# Designing a minibinder against a PbsX family regulator

The target is a PbsX family transcriptional regulator from Bacteroidales.

Target sequence: MNERINEKIKFSVTRWDETAIEEEREQFPVKKAHVEYELTGNLKGKAYVEYLLDYVNENRNDGHLSTANVLGFLVFEGEYKGEKCSFVASEQGLFDKGQLECPGKIIRGTGYFTDKKGQYSYAFEEEESYILLELN

Starting binder sequence: MKSYADELIEELSKLKTTEFKEIYDFFMKYKGKLDDNDEKKLIKYFRQRYAGNPILAFFLVRALRKFMRKYGKQ

Co-folded model of the target and the binder:
């Protein structure tokens, strides 16, 4: 009955605020980030993400060379194909070698997402950033 | 000898929070004026200024590269 649906959703970061959870700790300084995305396309609206960031290999001269474990919850509020909806997802991933891989799993939602399950990943093309969304 | 990148960096260095709309608005003041050398300076600035926030730096560099492809001098 329900087919798998694949959506390629363009997004832009609109806000990224990081703060230290434990300042001056010598080992395992975990940071948190409040992040906001704007999504356009079939899934359009705003996403709010709270990340925890565990920096495994920090390069103070060039963060591009740093490695971080990423964990977070994403809340989406907006519309799917014109219908008002929202959802909460969990994300777990890695920033390494200048690339972010942070797949997400939709936990629960409203509207279209009341009974929908799904997952997503991030894809970064030269000019655009996408959420590759799988719905079932 | 102050480049357009040096002028933009001075403006960006005064920001206290990272609102991408504000950063993009600053980029737009230099629509058509930033060349490849300016872009290299700005990438270096973001990676150094935000070395403690590498994922933020990653997205800032992506925003700059997108701006440069659409609105760069060349």
């Amino acid at each position: 009955m329900n087919e798998r649906i694949n959506e390629k959703i363009k997004f832009s970061v609109t806000r990224w605020d990081e703060t230290a959870i434990e300042e001056e700790r010598e080992q395992f300084p975990v940071k948190k980030a409040h992040v906001e995305y704007e999504l356009t396309g079939n899934l359009k609206g705003k996403a709010y993400v709270e990340y925890l960031l565990d920096y495994v290999n920090e390069n103070r001269n060039d963060g591009h060379l740093s490695t971080a474990n990423v964990l977070g919850f994403l809340v989406f509020e907006g519309e799917y194909k014109g219908e008002k909806c929202s959802f909460v997802a969990s994300e777990q991933g890695l920033f390494d070698k200048g690339q972010l891989e942070c797949p997400g799993k939709i936990i629960r939602g409203t509207g279209y997402f009341t009974d929908k399950k799904g997952q997503y990943s991030y894809a970064f093309e030269e000019e655009e950033s996408y959420i590759l969304l799988e719905l079932n | 000898m102050k480049s357009y990148a040096d002028e933009l960096i001075e403006e960006l260095s005064k920001l206290k929070t990272t609102e991408f709309k504000e950063i993009y608005d600053f980029f737009m003041k230099y629509k058509g004026k930033l060349d490849d050398n300016d872009e290299k300076k700005l990438i270096k600035y973001f990676r150094q200024r935000y070395a403690g926030n590498p994922i933020l730096a990653f997205f800032l560099v992506r925003a700059l590269r997108k701006f440069m492809r659409k609105y760069g001098k060349q």

All structures and binding effects described here are predicted by computation, and none is an experimental measurement.

## Helix 3 and the face of helix 4

The first design combines R47N and R69N, and predicted affinity is about unchanged. In helix 3, the binder's Arg47 rests against the target's His64, whereas Asn47 only grazes that region. In helix 4, Arg69 forms salt bridges with the target's Glu126 and Glu127, while neutral Asn69 contacts and hydrogen-bonds to Glu127 alone. These salt bridges may be worth little, as is common for exposed ones. The starting binder remains the parent, on which further changes are made.

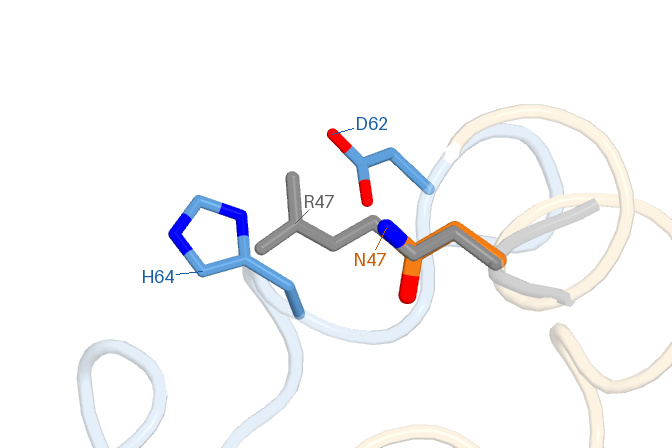
R47N beside the target's Asp62 and His64, with the old side chain gray, the new one orange and target residues blue. Throughout, dashed lines are the polar contacts of just the one model drawn; some don't hold up in repeat predictions, and the text doesn't count them.

With I55P, L56H and F59L together in helix 4, the binder is predicted to bind far more weakly. All three original side chains touch the target's Trp16; Ile55 also meets its Phe95, and Phe59 reaches its Phe11, Val13, Leu100 and Phe124. The variant has no reliable placement on the target. Proline may distort the helix, and the other changes reduce hydrophobic surface, but their effects cannot be separated. The parent is kept.

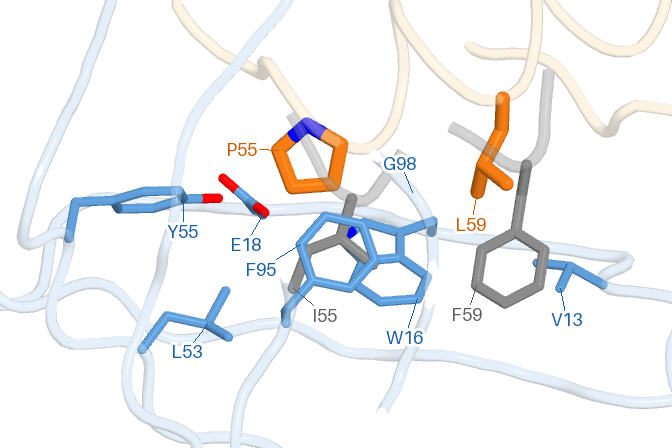
I55P and F59L, shown with target residues including Val13, Trp16 and Phe95.

F59Y alone makes essentially no difference to predicted binding. Like phenylalanine, tyrosine lies against the target's Phe11, Val13, Trp16, Leu100 and Phe124. This hydrophobic patch appears to accept either ring, with no evident benefit from the hydroxyl. The parent retains Phe59.

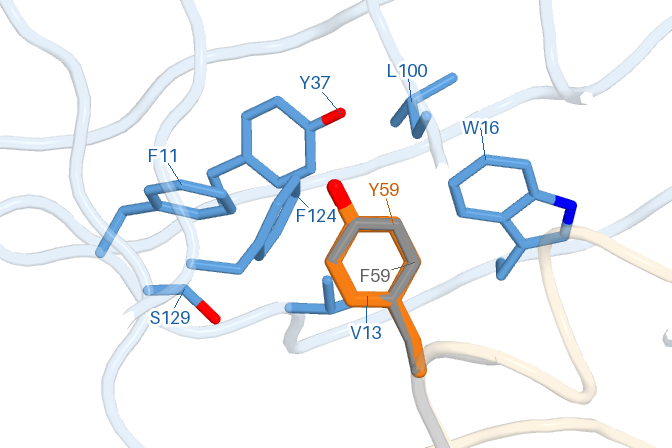
F59Y among the target's Phe11, Val13, Trp16, Leu100 and Phe124.

The pair I55N and F59L is strongly disfavored by the calculation. No dependable complex emerges, so the new contacts are unknown. Asparagine puts an amide where isoleucine met the target's Trp16 and Phe95, and leucine removes the neighboring ring. Burying a polar group without a partner is costly and could contribute, although neither change is isolated. Both are dropped.

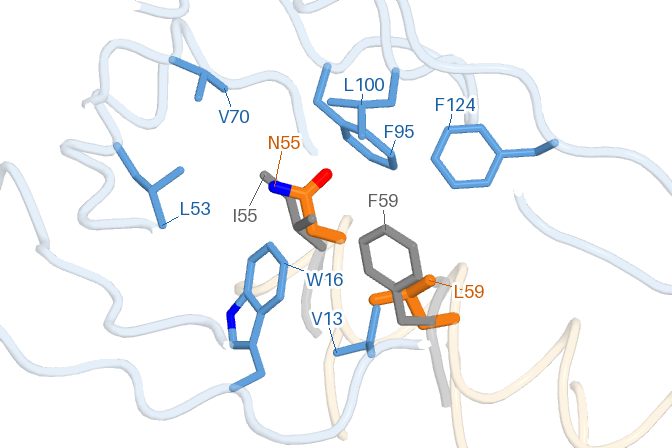
I55N and F59L near the target's Trp16, Phe95, Leu100 and Phe124.

## The loop at position 53 and nearby helix 4

N53S, in the loop leading into helix 4, is computed to be favorable. The binder's Asn53 simply touches the target's Glu18, whereas Ser53 hydrogen-bonds to it. A short hydroxyl side chain seems well placed to donate to that acidic residue. This design becomes the parent.

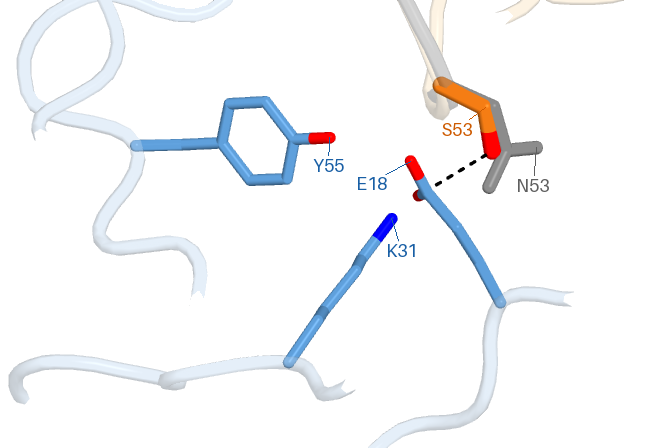
N53S with the target's Glu18, Lys31 and Tyr55.

Predicted affinity falls sharply with F58P. The binder's Phe58 sits against the target's Phe95, Gly98 and Phe124, and proline no longer reaches Phe124. Hydrogen bonds also disappear, from the binder's Ser53 to Glu18 and from its Arg62 to the backbone of Glu125 and Glu128. Proline lacks both the aromatic surface and the backbone NH that a helix normally uses, so the damage probably extends beyond one side chain. Phe58 stays.

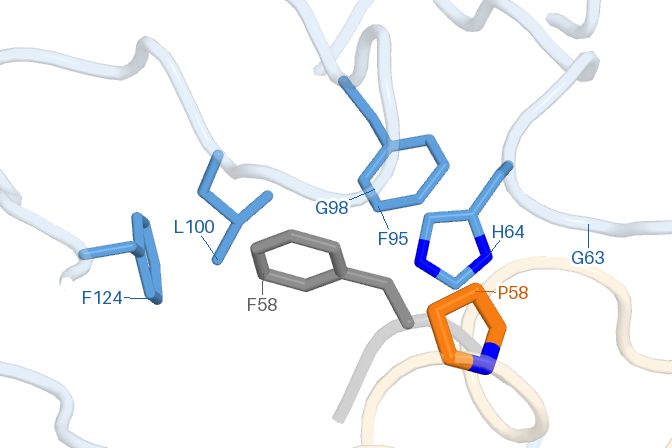
F58P facing the target's Phe95, Gly98 and Phe124.

A design carrying S53Y, F59M and R69Y is expected to be a much weaker binder. Tyr53 touches the target's Glu18 without serine's hydrogen bond. Met59 keeps the target's Val13, Trp16 and Phe124 but loses Phe11 and Leu100, and Tyr69 gives up the salt bridge to Glu126. A new backbone hydrogen bond between the binder's Leu56 and Glu18 apparently does not compensate. Any of these losses could matter, and the parent is unchanged.

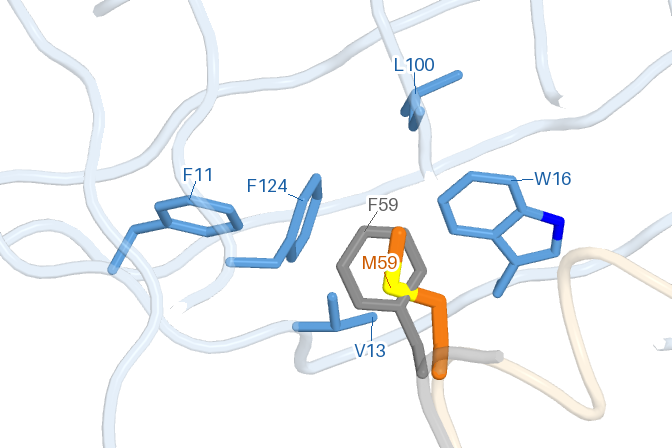
F59M with the target's Phe11, Val13, Trp16, Leu100 and Phe124.

## Helix 2 and the surface around Trp16

The calculation favors the combination of F20M, L56M and F59Y. In helix 2, Met20 preserves phenylalanine's contacts with the target's Val13 and Thr14, including the backbone hydrogen bond to Thr14, and adds Arg15. Met56 still meets the target's Trp16, while Tyr59 covers the hydrophobic patch except for Leu100.

Nearby, the binder's Thr18 now touches Asp17, its Lys21 touches Thr14, and its Tyr24 hydrogen-bonds to the backbone of Val13, although its Arg62 loses a bond to the Glu125 backbone. Flexible methionine may let helix 2 settle against the target's strand. Since F59Y was neutral earlier, the methionines are plausible contributors, but no single change can be credited. All three pass into the new parent.

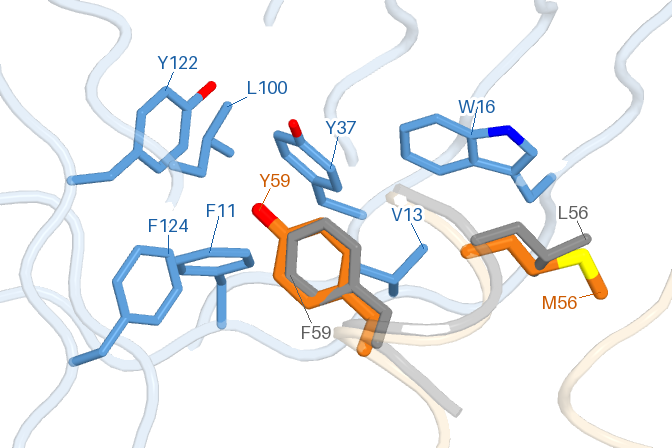
F59Y and L56M near the target's Phe11, Val13, Trp16 and Phe124.

Introducing Y24N, S53N and M56L causes a large fall in predicted affinity. Asn24 loses tyrosine's hydrogen bond to the target's Val13 backbone, and Asn53 loses serine's bond to Glu18. Leu56 still touches the target's Trp16. The recently gained contacts of the binder's Thr18, Met20 and Lys21 also vanish, suggesting a looser helix 2. S53N reverses an earlier favorable change, but need not explain the whole fall. None of these is kept.

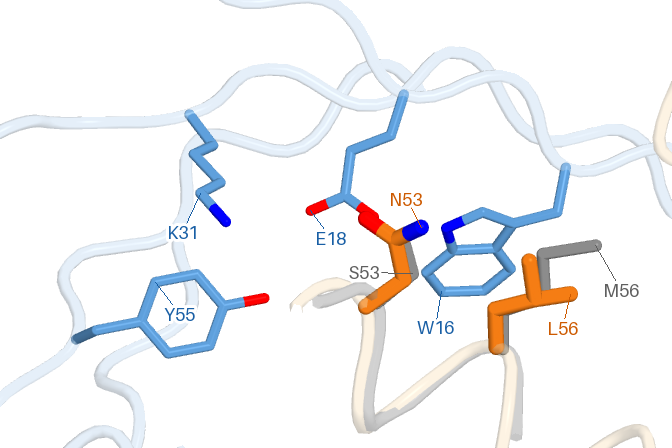
S53N and M56L with the target's Trp16, Glu18, Lys31 and Tyr55.

## Helix 3 and the start of helix 4

R47H is computed to be highly unfavorable. In this parent, Arg47 touches the target's His64 and makes a backbone hydrogen bond with Gly63. Histidine instead lies against Asn61 and Asp62, and its rigid ring may fit this loop poorly. Shorter length or lost charge is an incomplete explanation, because asparagine was tolerated here alongside R69N in the starting binder. Arg47 is retained.

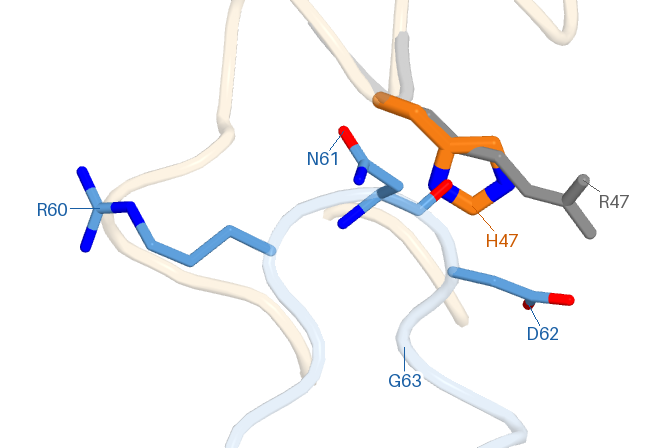
R47H near the target's Asn61, Asp62 and Gly63, with the old binder superimposed on the new pose.

With Y45F and P54A, the binder is predicted to bind more tightly. Neither residue at position 45, in helix 3, makes a stable contact with the target. At the start of helix 4, Pro54 lies against the target's Tyr55, Gly63 and Ser66; Ala54 touches Gly63 and Phe95 and forms a backbone hydrogen bond to Tyr55. The binder's Arg47 also gains a hydrogen bond to His64. Replacing proline frees a backbone NH, which could explain the improvement, though an indirect effect of Y45F remains possible. This design is the new parent.

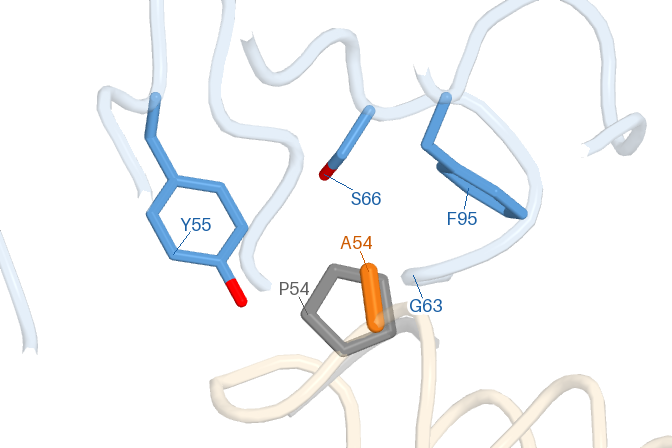
P54A beside the target's Tyr55, Gly63, Ser66 and Phe95.

## Positions 20 and 59 and the surrounding contacts

Reversing an earlier change with M20F lowers predicted affinity. Phenylalanine keeps the contacts with the target's Val13 and Thr14 but exchanges Arg15 for Trp16. Meanwhile, the binder's Lys21 leaves Thr14, its Tyr24 loses the bond to the Val13 backbone, and its Ser53 loses contact with Glu18. This supports the idea that methionine helps neighboring residues engage, and Met20 stays.

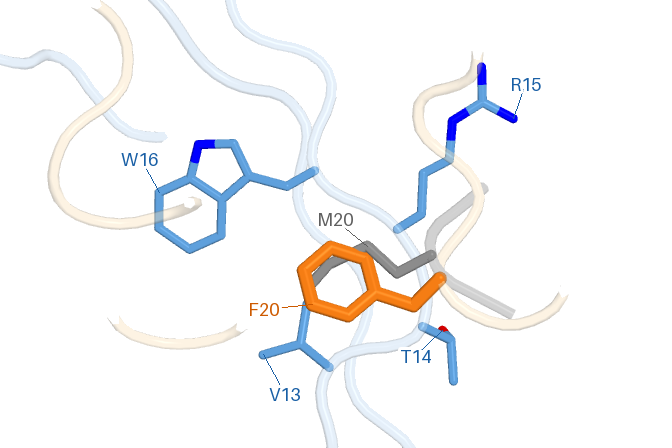
M20F along the target's Val13, Thr14, Arg15 and Trp16.

Together, K21S, F58W and R62A are heavily disfavored by the calculation. Ser21 only brushes the target's Thr14 and loses lysine's salt bridge to Glu38. Trp58 gains a hydrogen bond to the target's Gly98 backbone but loses Phe124. Ala62 cannot replace arginine's contact with Phe124 or its hydrogen bonds to Ser129 and the backbone of Glu126 and Glu128. The losses are too widespread to assign to one change, and the parent stands.

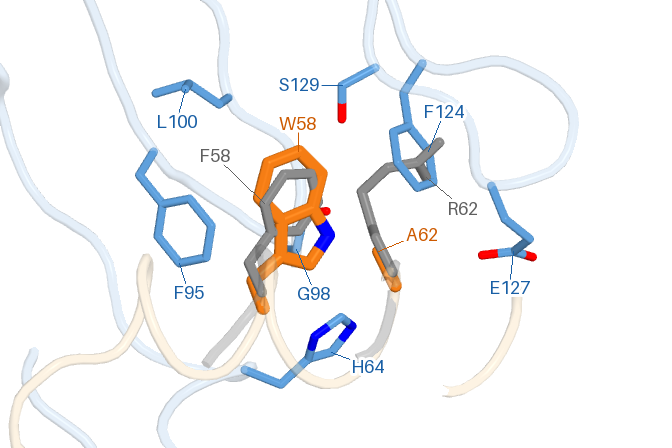
F58W and R62A with target residues including Phe95, Gly98, Phe124 and Ser129.

The design with R47H, M56D and Y59Q is predicted to bind much more weakly. It has no trustworthy docked arrangement. In the parent, Met56 and Tyr59 both cover the target's Trp16, and aspartate and glutamine are probably too polar for that surface. However, R47H was very unfavorable alone in an earlier parent, so their share is uncertain. The design is set aside.

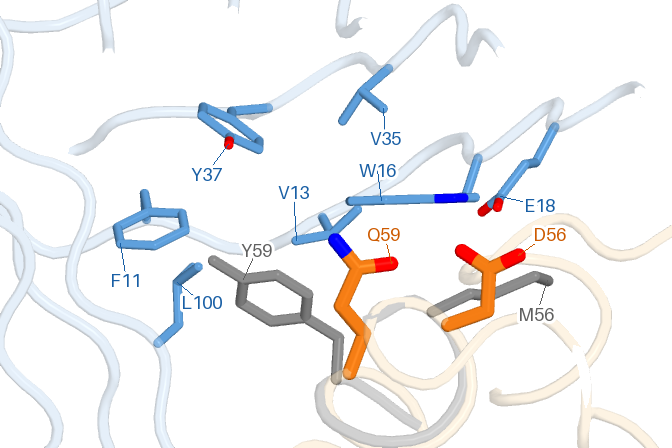
Y59Q and M56D near the target's Val13, Trp16 and Glu18, with the variant superimposed on the earlier design's pose.

Predicted affinity drops steeply when R47Q, Y59L and R69V are combined. The variant cannot be placed with confidence. The changes alter residues that, in the parent, engage separate parts of the target: the loop around His64, the hydrophobic patch, and the acidic Glu126 and Glu127. Weakening several regions at once may be more than the interface can absorb. The parent is kept.

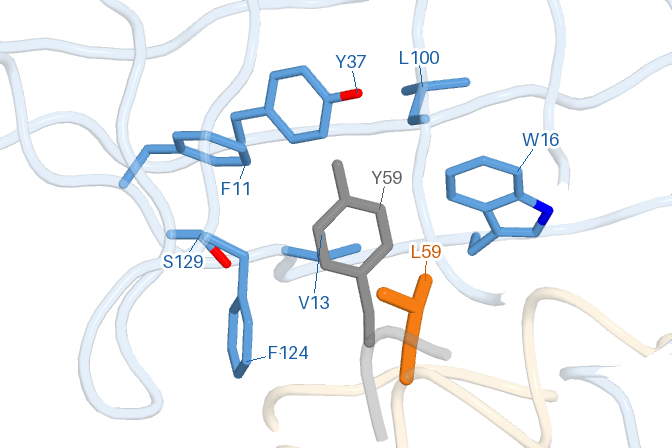
Y59L near the target's Phe11, Val13, Trp16, Leu100 and Phe124.

Pairing M20F with Q48K leaves predicted affinity roughly level. Phe20 holds methionine's contacts this time, but the binder's Lys21 again leaves the target's Thr14, and its Tyr24 again loses the Val13 bond. In helix 3, Lys48 hydrogen-bonds to the target's Asn61, which Gln48 hardly reaches, and the binder's Thr18 gains a bond to Arg15. Because M20F alone is unfavorable, Q48K may be offsetting its cost. Neither is adopted.

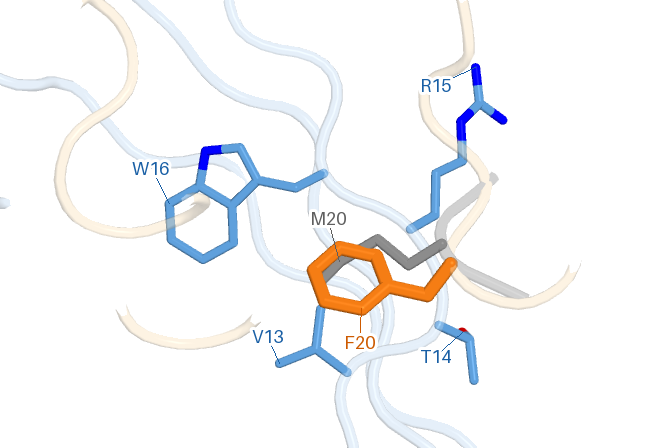
M20F beside the target's strand from Val13 to Trp16.

Y59L on its own is expected to give a weaker binder. Leucine still touches the target's Val13 and Trp16 but loses Phe11, Leu100 and Phe124, suggesting that this patch needs the breadth of an aromatic ring. The decline is milder than with R47Q and R69V added, so at least one of those probably contributed there. Tyr59 remains.

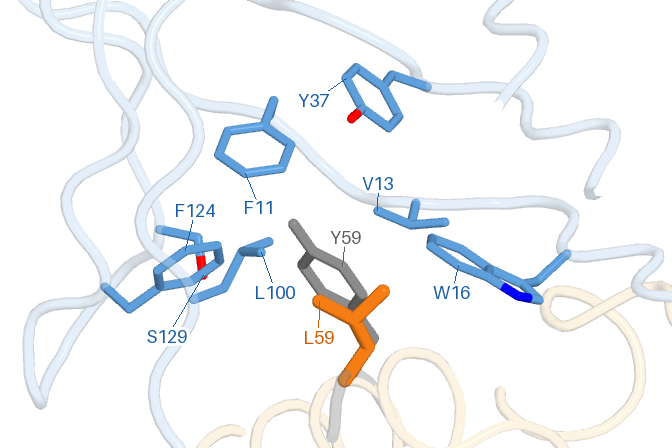
Y59L with the target's Val13 and Trp16 and the surrounding Phe11, Leu100 and Phe124.

## What the target wants from a binder

The best design overall is the parent obtained with Y45F and P54A, which also carries F20M, N53S, L56M and F59Y. It is predicted to bind far more tightly than the starting binder, with a confidently modelled interface.

Final binder sequence: MKSYADELIEELSKLKTTEMKEIYDFFMKYKGKLDDNDEKKLIKFFRQRYAGSAIMAFYLVRALRKFMRKYGKQ

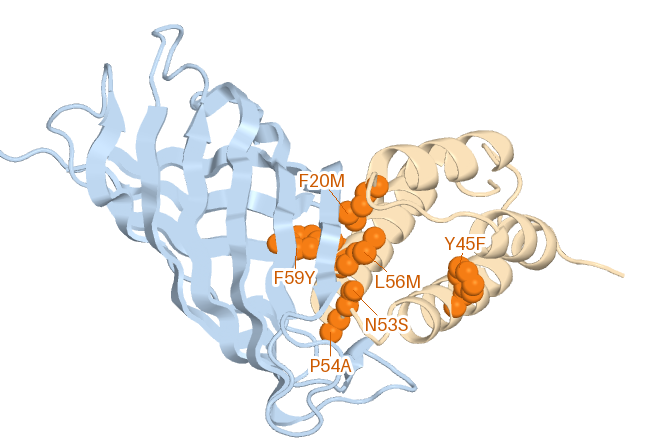
The whole final complex, with the target pale blue, the binder pale orange and side chains that differ from the start as orange spheres.

The predictions favor an intact helix 4 with hydrophobic Ile55, Met56 and Phe58 against the target's surface of Trp16, Phe95 and Phe124, and either phenylalanine or tyrosine at binder position 59. Just before these, they favor a small hydrogen-bond donor, Ser53, facing the target's Glu18, and Ala54, which was tested only with Phe45.

In helix 2, the calculations prefer flexible Met20, with Lys21 and Tyr24 engaging the target's strand. The binder's Arg47 and Arg62 supply hydrogen bonds to the target around His64 and Ser129, though asparagine was tolerated at 47 and 69 together in the starting binder.

The clearest changes to avoid, according to the predictions, are proline at 58, histidine at 47 and leucine at 59. Polar residues at 55, 56 or 59 also look risky, but that evidence comes only from combined changes.